Q: The target is a DUF3883 domain-containing protein from the Terrabacteria group, or possibly one domain of it: MGQSNVWYADSTSMIDFKKEVLILIKIYEKKKISRSRTSTFRQPDVELRKKIENIAIKEVIKEYSGRGFSVKSVERENLGWDLEAVHKKRKLKIEVKGLSGHNLSVELTPNEFSKMNNNKDTYRLCVVTNCLESPTLYVFLYSFEKNEWVSEDGHILSINQIISARCYT

The starting binder is a nanobody: QVQLVESGGGLVQPGGSLRLSCAASGSRFTIKEMGWYRQAPGEQRESVASMSYGSDTDYADSVKGRFTISRDNAKNTVALQMNSLKPEDTAVYYCHALVLGAFGDLDYWGQGTQVTVSS

In silico complex, binder last:
Amino acid sequence: MGQSNVWYADSTSMIDFKKEVLILIKIYEKKKISRSRTSTFRQPDVELRKKIENIAIKEVIKEYSGRGFSVKSVERENLGWDLEAVHKKRKLKIEVKGLSGHNLSVELTPNEFSKMNNNKDTYRLCVVTNCLESPTLYVFLYSFEKNEWVSEDGHILSINQIISARCYT
Amino acid sequence: QVQLVESGGGLVQPGGSLRLSCAASGSRFTIKEMGWYRQAPGEQRESVASMSYGSDTDYADSVKGRFTISRDNAKNTVALQMNSLKPEDTAVYYCHALVLGAFGDLDYWGQGTQVTVSS
């Protein structure tokens, strides 16, 4: 039996912005041909998810590079973030989440959430919405005053823990 | 845009005291660190004292025990109490703020206030 803790982040704003970040459990799809009922909250296609992820990464690299950062992919190093951006001795740890829709709802692994909490001053959560149409980038950084993750345009993340289990026969 | 306004500089005799004050306005994000730098004629700007949002302080060795930094996070103000002033403390003192940003930390500087210690 497998069990994973998946942290999700949603954005709820009273005055500044109304946002919700919803995280769905990643489910391995091991059947090639299936008429199973699909969840309305998940990406159904591995190839499509990869495309969205690549678009999101590209958008984030473009944004930081355009501001003079040297950006390096560290995805394969399993560090809990995807990119490192360096400019004049400033190093940012960047996690990228790509979405096909407009709703700010993302999934954080326990490792990502832990690194996010342990690197509040240098960690940035970059969420790219509408990746397949007109990508829109939101950059979340930690506000020590508010004890919240916020974007420059006022979105505020709500982070909720979801506990899940994977069962085998 | 963050703006920093200093006050409290002036002329004082050796052994005297001054209190510098600085207020930050226009900040939409946490000011990670506020502090003071100084620059004497013909010298490079040097850090004097700083205080983080979490109240961690750092002082230059030359001012330890004589200068005390304080900070009011709610008002975004920082003050530097300077006691037992020496002629070598003569400099323009600059307020500094380090502000979190989506694309890295941003440095902001005041226009400076003159402190002159002379008999």

Where do they meet?

A: The site spans helical target residues E63, Y64 and R67, strand residues including R90, R124, V139, L141 and S143, and loop residues including D121, F144, E145 and E152. The nanobody reaches it with CDR1, CDR2 and CDR3, numbered here sequentially along the chain. All structures and effects come from a structural model, so they are likely but unverified predictions.

Q: What does F to D at position 103, in CDR3, do?

A: Computed binding goes down sharply. The binder's F103 lies against target E63, Y64, R67 and V139, and with aspartate there is no reliable pose. The substitution probably costs a broad nonpolar surface while putting a negative charge near E63.

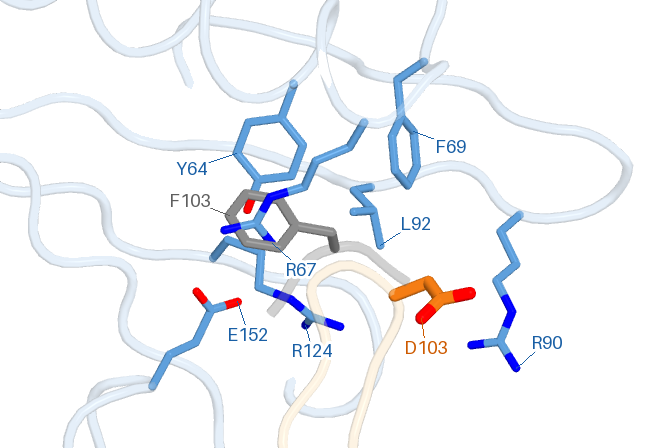
F to D at 103 near target Y64, R67 and R124, with the old side chain gray, the new one orange and target residues blue. The close-ups each come from a single predicted structure, whose polar contacts are dashed; the description keeps to bonds found in a majority of the models.

Q: And D to Y at position 105, in the same loop?

A: This also brings a large drop in computed binding. The binder's D105 rests against target R90 and hydrogen-bonds to it through the backbone, whereas the tyrosine variant cannot be placed with confidence. A small acid plausibly suits that arginine better than a bulky, neutral ring.

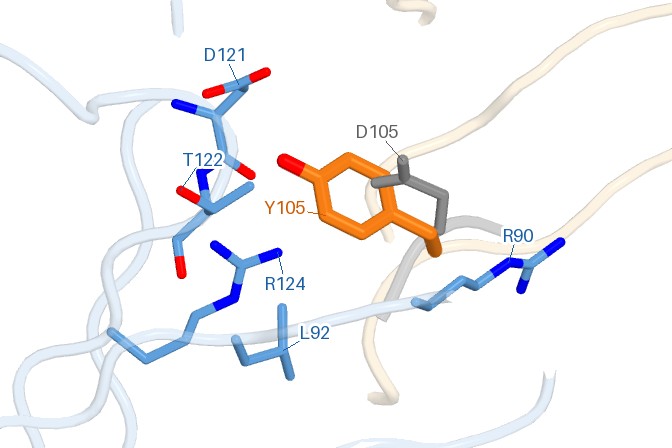
D to Y at 105, laid onto the earlier design's pose, with target R90, L92 and D121.

Q: What about F to I at position 29, in CDR1?

A: Computed binding goes down. The binder's F29 touches target L141, V150 and E152. Isoleucine keeps the hydrophobic character, but the model gives no dependable pose, so the cause is unclear.

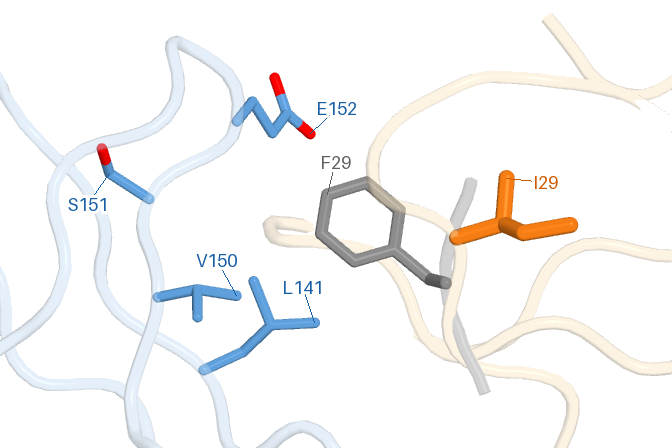
F to I at 29 beside target L141, V150 and E152.

Q: How does F to I at position 103 fare?

A: It takes computed binding far down. The binder's ring against target Y64 and R67 is gone, and no trustworthy arrangement emerges. Since both aspartate and isoleucine fall short, the site seems to want a large, flat side chain, with hydrophobicity alone not enough.

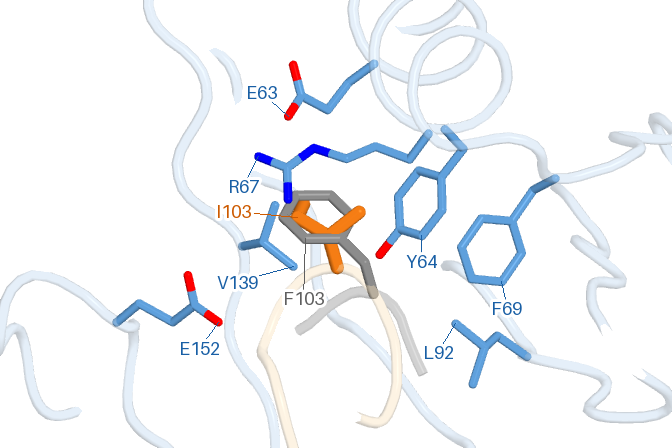
F to I at 103 among target E63, Y64, R67 and V139.

Q: What happens with F to L at position 29?

A: Computed binding stays about level. Leucine still reaches target L141 and E152 but misses V150. The binder's R28 picks up target S143, E148 and I156, while its T30 and Y53 stop packing on target F144 and its L100 leaves D121. These shifts may cancel out. The starting sequence remains the working design.

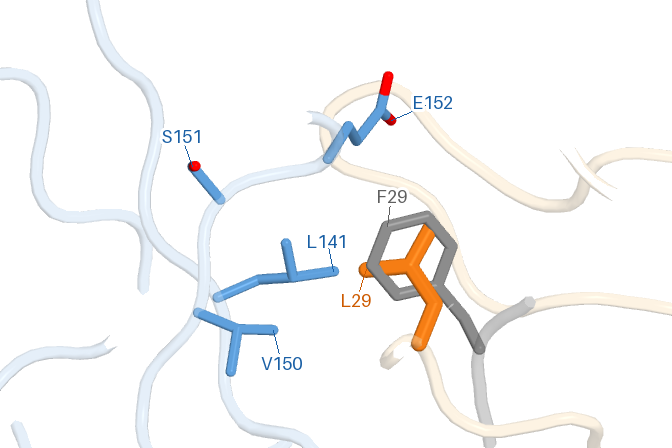
F to L at 29 with target L141, V150 and E152.

Q: And G to I at position 101, in CDR3?

A: Computed binding goes up, and this variant becomes the working design. Isoleucine keeps glycine's backbone hydrogen bond to target R124 and adds no contact of its own. Elsewhere, the binder's T30 settles against target Y142 and S143, and its K32 against F144. Binder F29 lets go of target L141 and E152, and binder F103 of V139. A branched residue may stiffen the loop and reseat its neighbors, though the contacts cannot establish that.

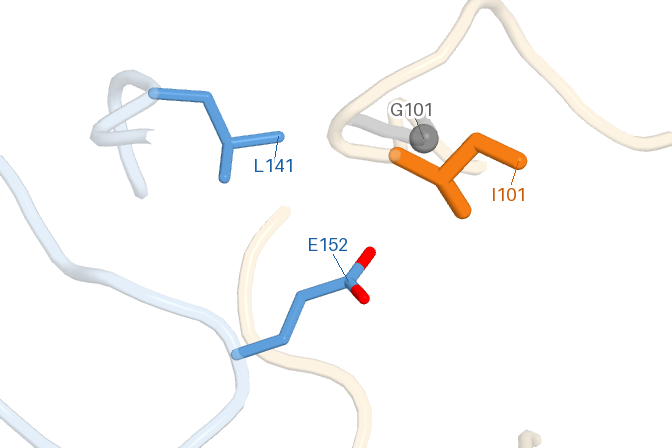
G to I at 101 near target L141 and E152.

Q: On that background, what does D to S at position 105 do?

A: There is a steep fall in computed binding. In the working design, D105 both leans on target R90 and forms a salt bridge with it, while the serine variant has no convincing pose. Serine is small and polar, so the missing negative charge is the likely problem, as it may be with tyrosine.

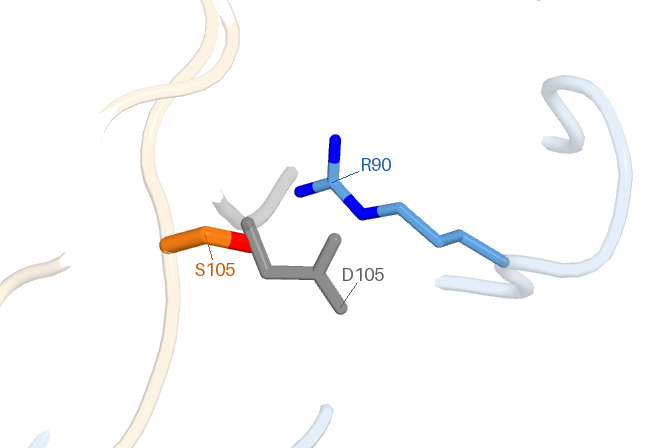
D to S at 105 next to target R90.

Q: What about A to D at position 102, also in CDR3?

A: Computed binding goes down a long way. The binder's A102 makes backbone hydrogen bonds to target Y64, R124 and E152 and sits against V139. The model cannot settle on a pose with aspartate. A carboxylate is probably hard to fit between nonpolar V139 and acidic E152.

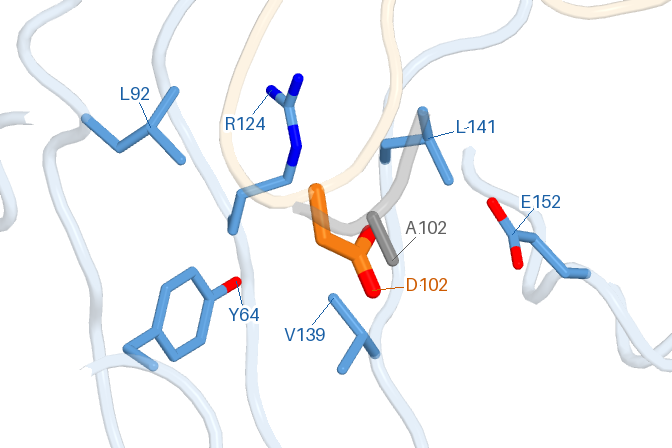
A to D at 102, laid onto the earlier design's pose, with target Y64, R124, V139 and E152.

Q: And A to Y at the same position?

A: Again, computed binding drops heavily. Tyrosine keeps the backbone bonds to target Y64 and R124 and the contact with V139. It also spreads over L141, V150, S151 and E152, hydrogen-bonding to the backbone of the last two. Binder F103 regains target V139, but binder T30 loses Y142 and binder K32 loses F144. The added contacts do not explain so large a decline. Taken with aspartate, it suggests that this position prefers a small residue.

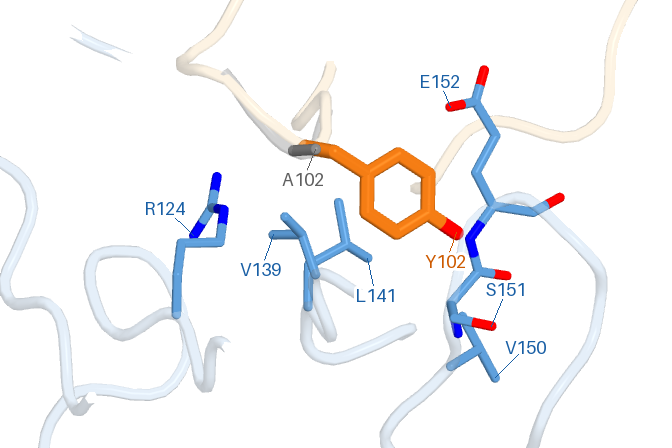
A to Y at 102 with target V139, L141, V150, S151 and E152.

Q: How does Y to T at position 53, in CDR2, turn out?

A: Computed binding goes down markedly. The binder's Y53 lies against target F144 and E145, and the threonine variant yields no reliable placement. Threonine retains a hydroxyl but probably lacks the reach and aromatic face to cover that loop.

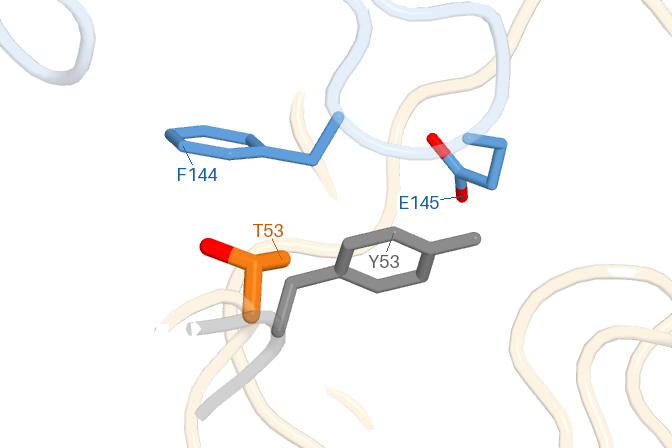
Y to T at 53, laid onto the earlier design's pose, with target F144 and E145.

Q: What does F to S at position 29 do?

A: It sends computed binding up, and the substitution joins I101 in the working design. Just before this change, the binder's F29 only grazes target S143 and E145. Serine makes a backbone hydrogen bond to S143, although binder T30 loses target Y142. Removing an underused ring may let the backbone approach more closely. Isoleucine and leucine are tested on the starting design, where the ring has more to touch, so they are not direct comparisons.

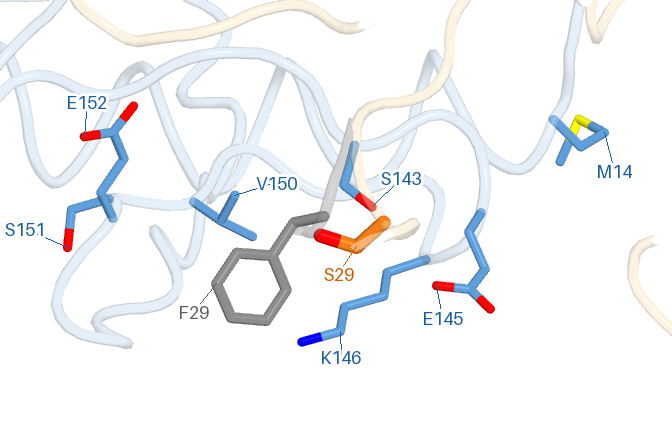
F to S at 29 near target S143, E145 and K146.

Q: And K to N at position 32, in CDR1?

A: Computed binding ends up far lower. The binder's K32 forms a salt bridge with target D121 and lies against D121 and F144, despite the like charge of target R90 nearby. Asparagine keeps only F144. Binder T30 also loses target L141 and S143, and binder L100 loses F144, while binder F103 regains V139. The shorter, neutral side chain seems to loosen this whole patch.

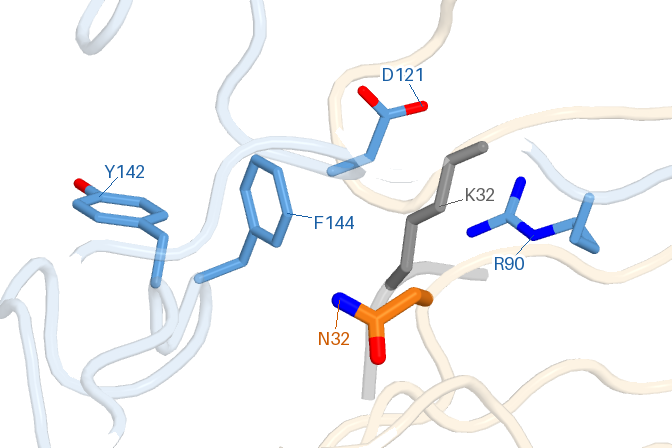
K to N at 32 with target R90, D121 and F144.

Q: What about D to S at position 105 with S29 in place?

A: Once more, computed binding goes down substantially. The binder's salt bridge to target R90 disappears, serine finds no lasting partner, and the pose shifts. Binder Y53 loses target E145, L100 loses target F144, and A102 loses its backbone bond to target R124. The aspartate may therefore help position the entire nanobody.

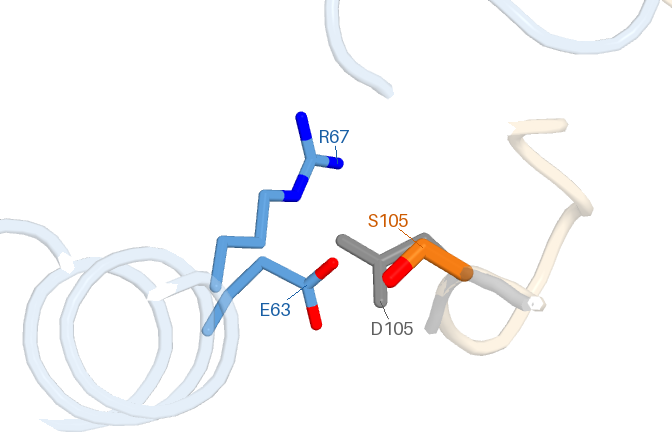
D to S at 105, with the old binder laid onto the new pose, near target E63 and R67.

Q: What happens with L to P at position 100, in CDR3?

A: Computed binding is essentially unchanged, and the working design keeps leucine. The binder's L100 touches target D121 and F144, whereas proline touches L141. Binder T30 trades packing on target L141 and S143 for hydrogen bonds to S143 and the E145 backbone. Binder K32 trades its salt bridge with target D121 for a hydrogen bond to that residue's backbone. The exchanges appear to balance, so that salt bridge alone may not explain the value of lysine.

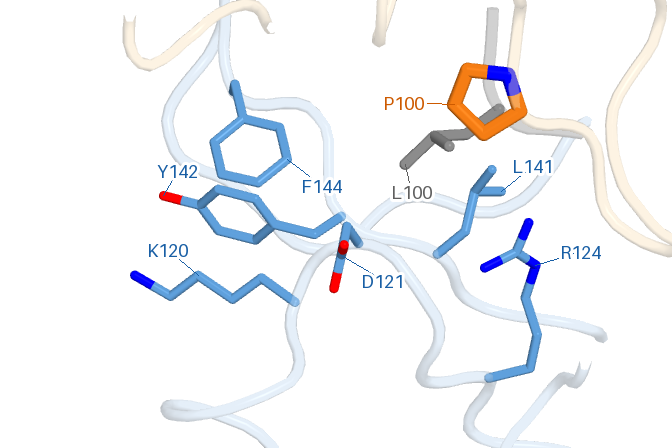
L to P at 100 with target D121, L141 and F144.

Q: And Y to R at position 53?

A: Computed binding goes down by a wide margin. Like tyrosine, arginine touches target F144, and it turns the contact with E145 into a salt bridge. Binder T30 moves from target L141 and S143 to F144 and E145, and binder K32 loses F144. The contacts give no clear reason for the size of the loss, but both arginine and threonine lack the aromatic ring, which may be what this spot needs.

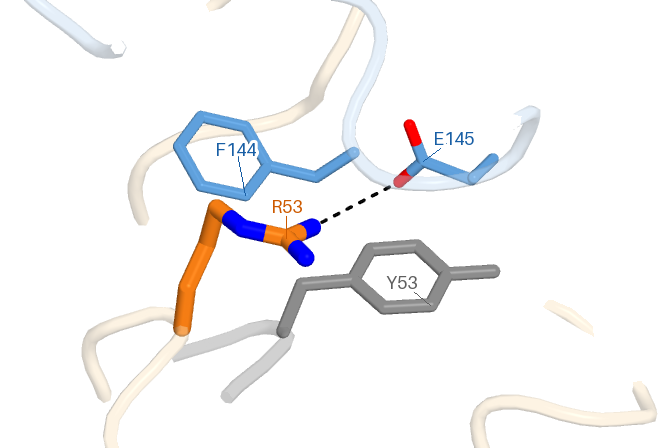
Y to R at 53 beside target F144 and E145.

Q: Which design comes out best overall?

A: The one carrying G to I at position 101 and F to S at position 29. Its computed binding is far above the start, with moderate confidence in the predicted interface. Its sequence is: QVQLVESGGGLVQPGGSLRLSCAASGSRSTIKEMGWYRQAPGEQRESVASMSYGSDTDYADSVKGRFTISRDNAKNTVALQMNSLKPEDTAVYYCHALVLIAFGDLDYWGQGTQVTVSS

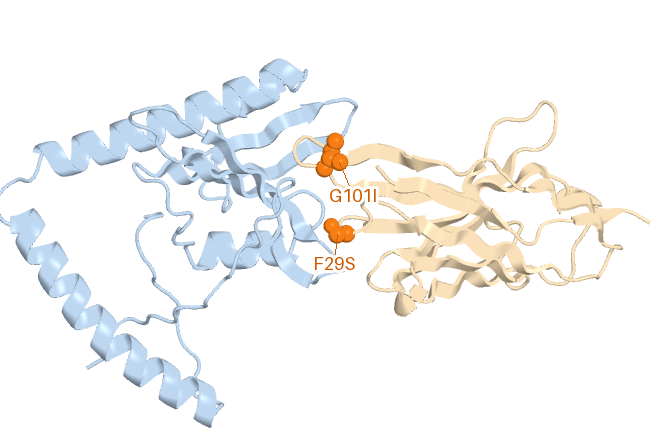
The whole final complex, with the target pale blue, the binder pale orange and the side chains that differ from the start as orange spheres.

Q: What does this target want from a binder?

A: The predictions favor aromatic rings at binder position 103, against target E63, Y64 and R67, and at 53, against target F144 and E145. They favor aspartate at 105 facing target R90, and lysine at 32 reaching target D121 and F144. The CDR3 backbone at 101, 102 and 104 hydrogen-bonds to target R124, with isoleucine preferred over glycine at 101 and a small alanine at 102. Alongside that isoleucine, serine suits position 29, near target S143, while position 100 accepts leucine or proline.

The predictions argue against replacing either ring with a nonaromatic side chain, removing the charge at 32 or 105, or putting an acid or a bulky ring at 102. An extra contact or salt bridge does not by itself mean better computed binding.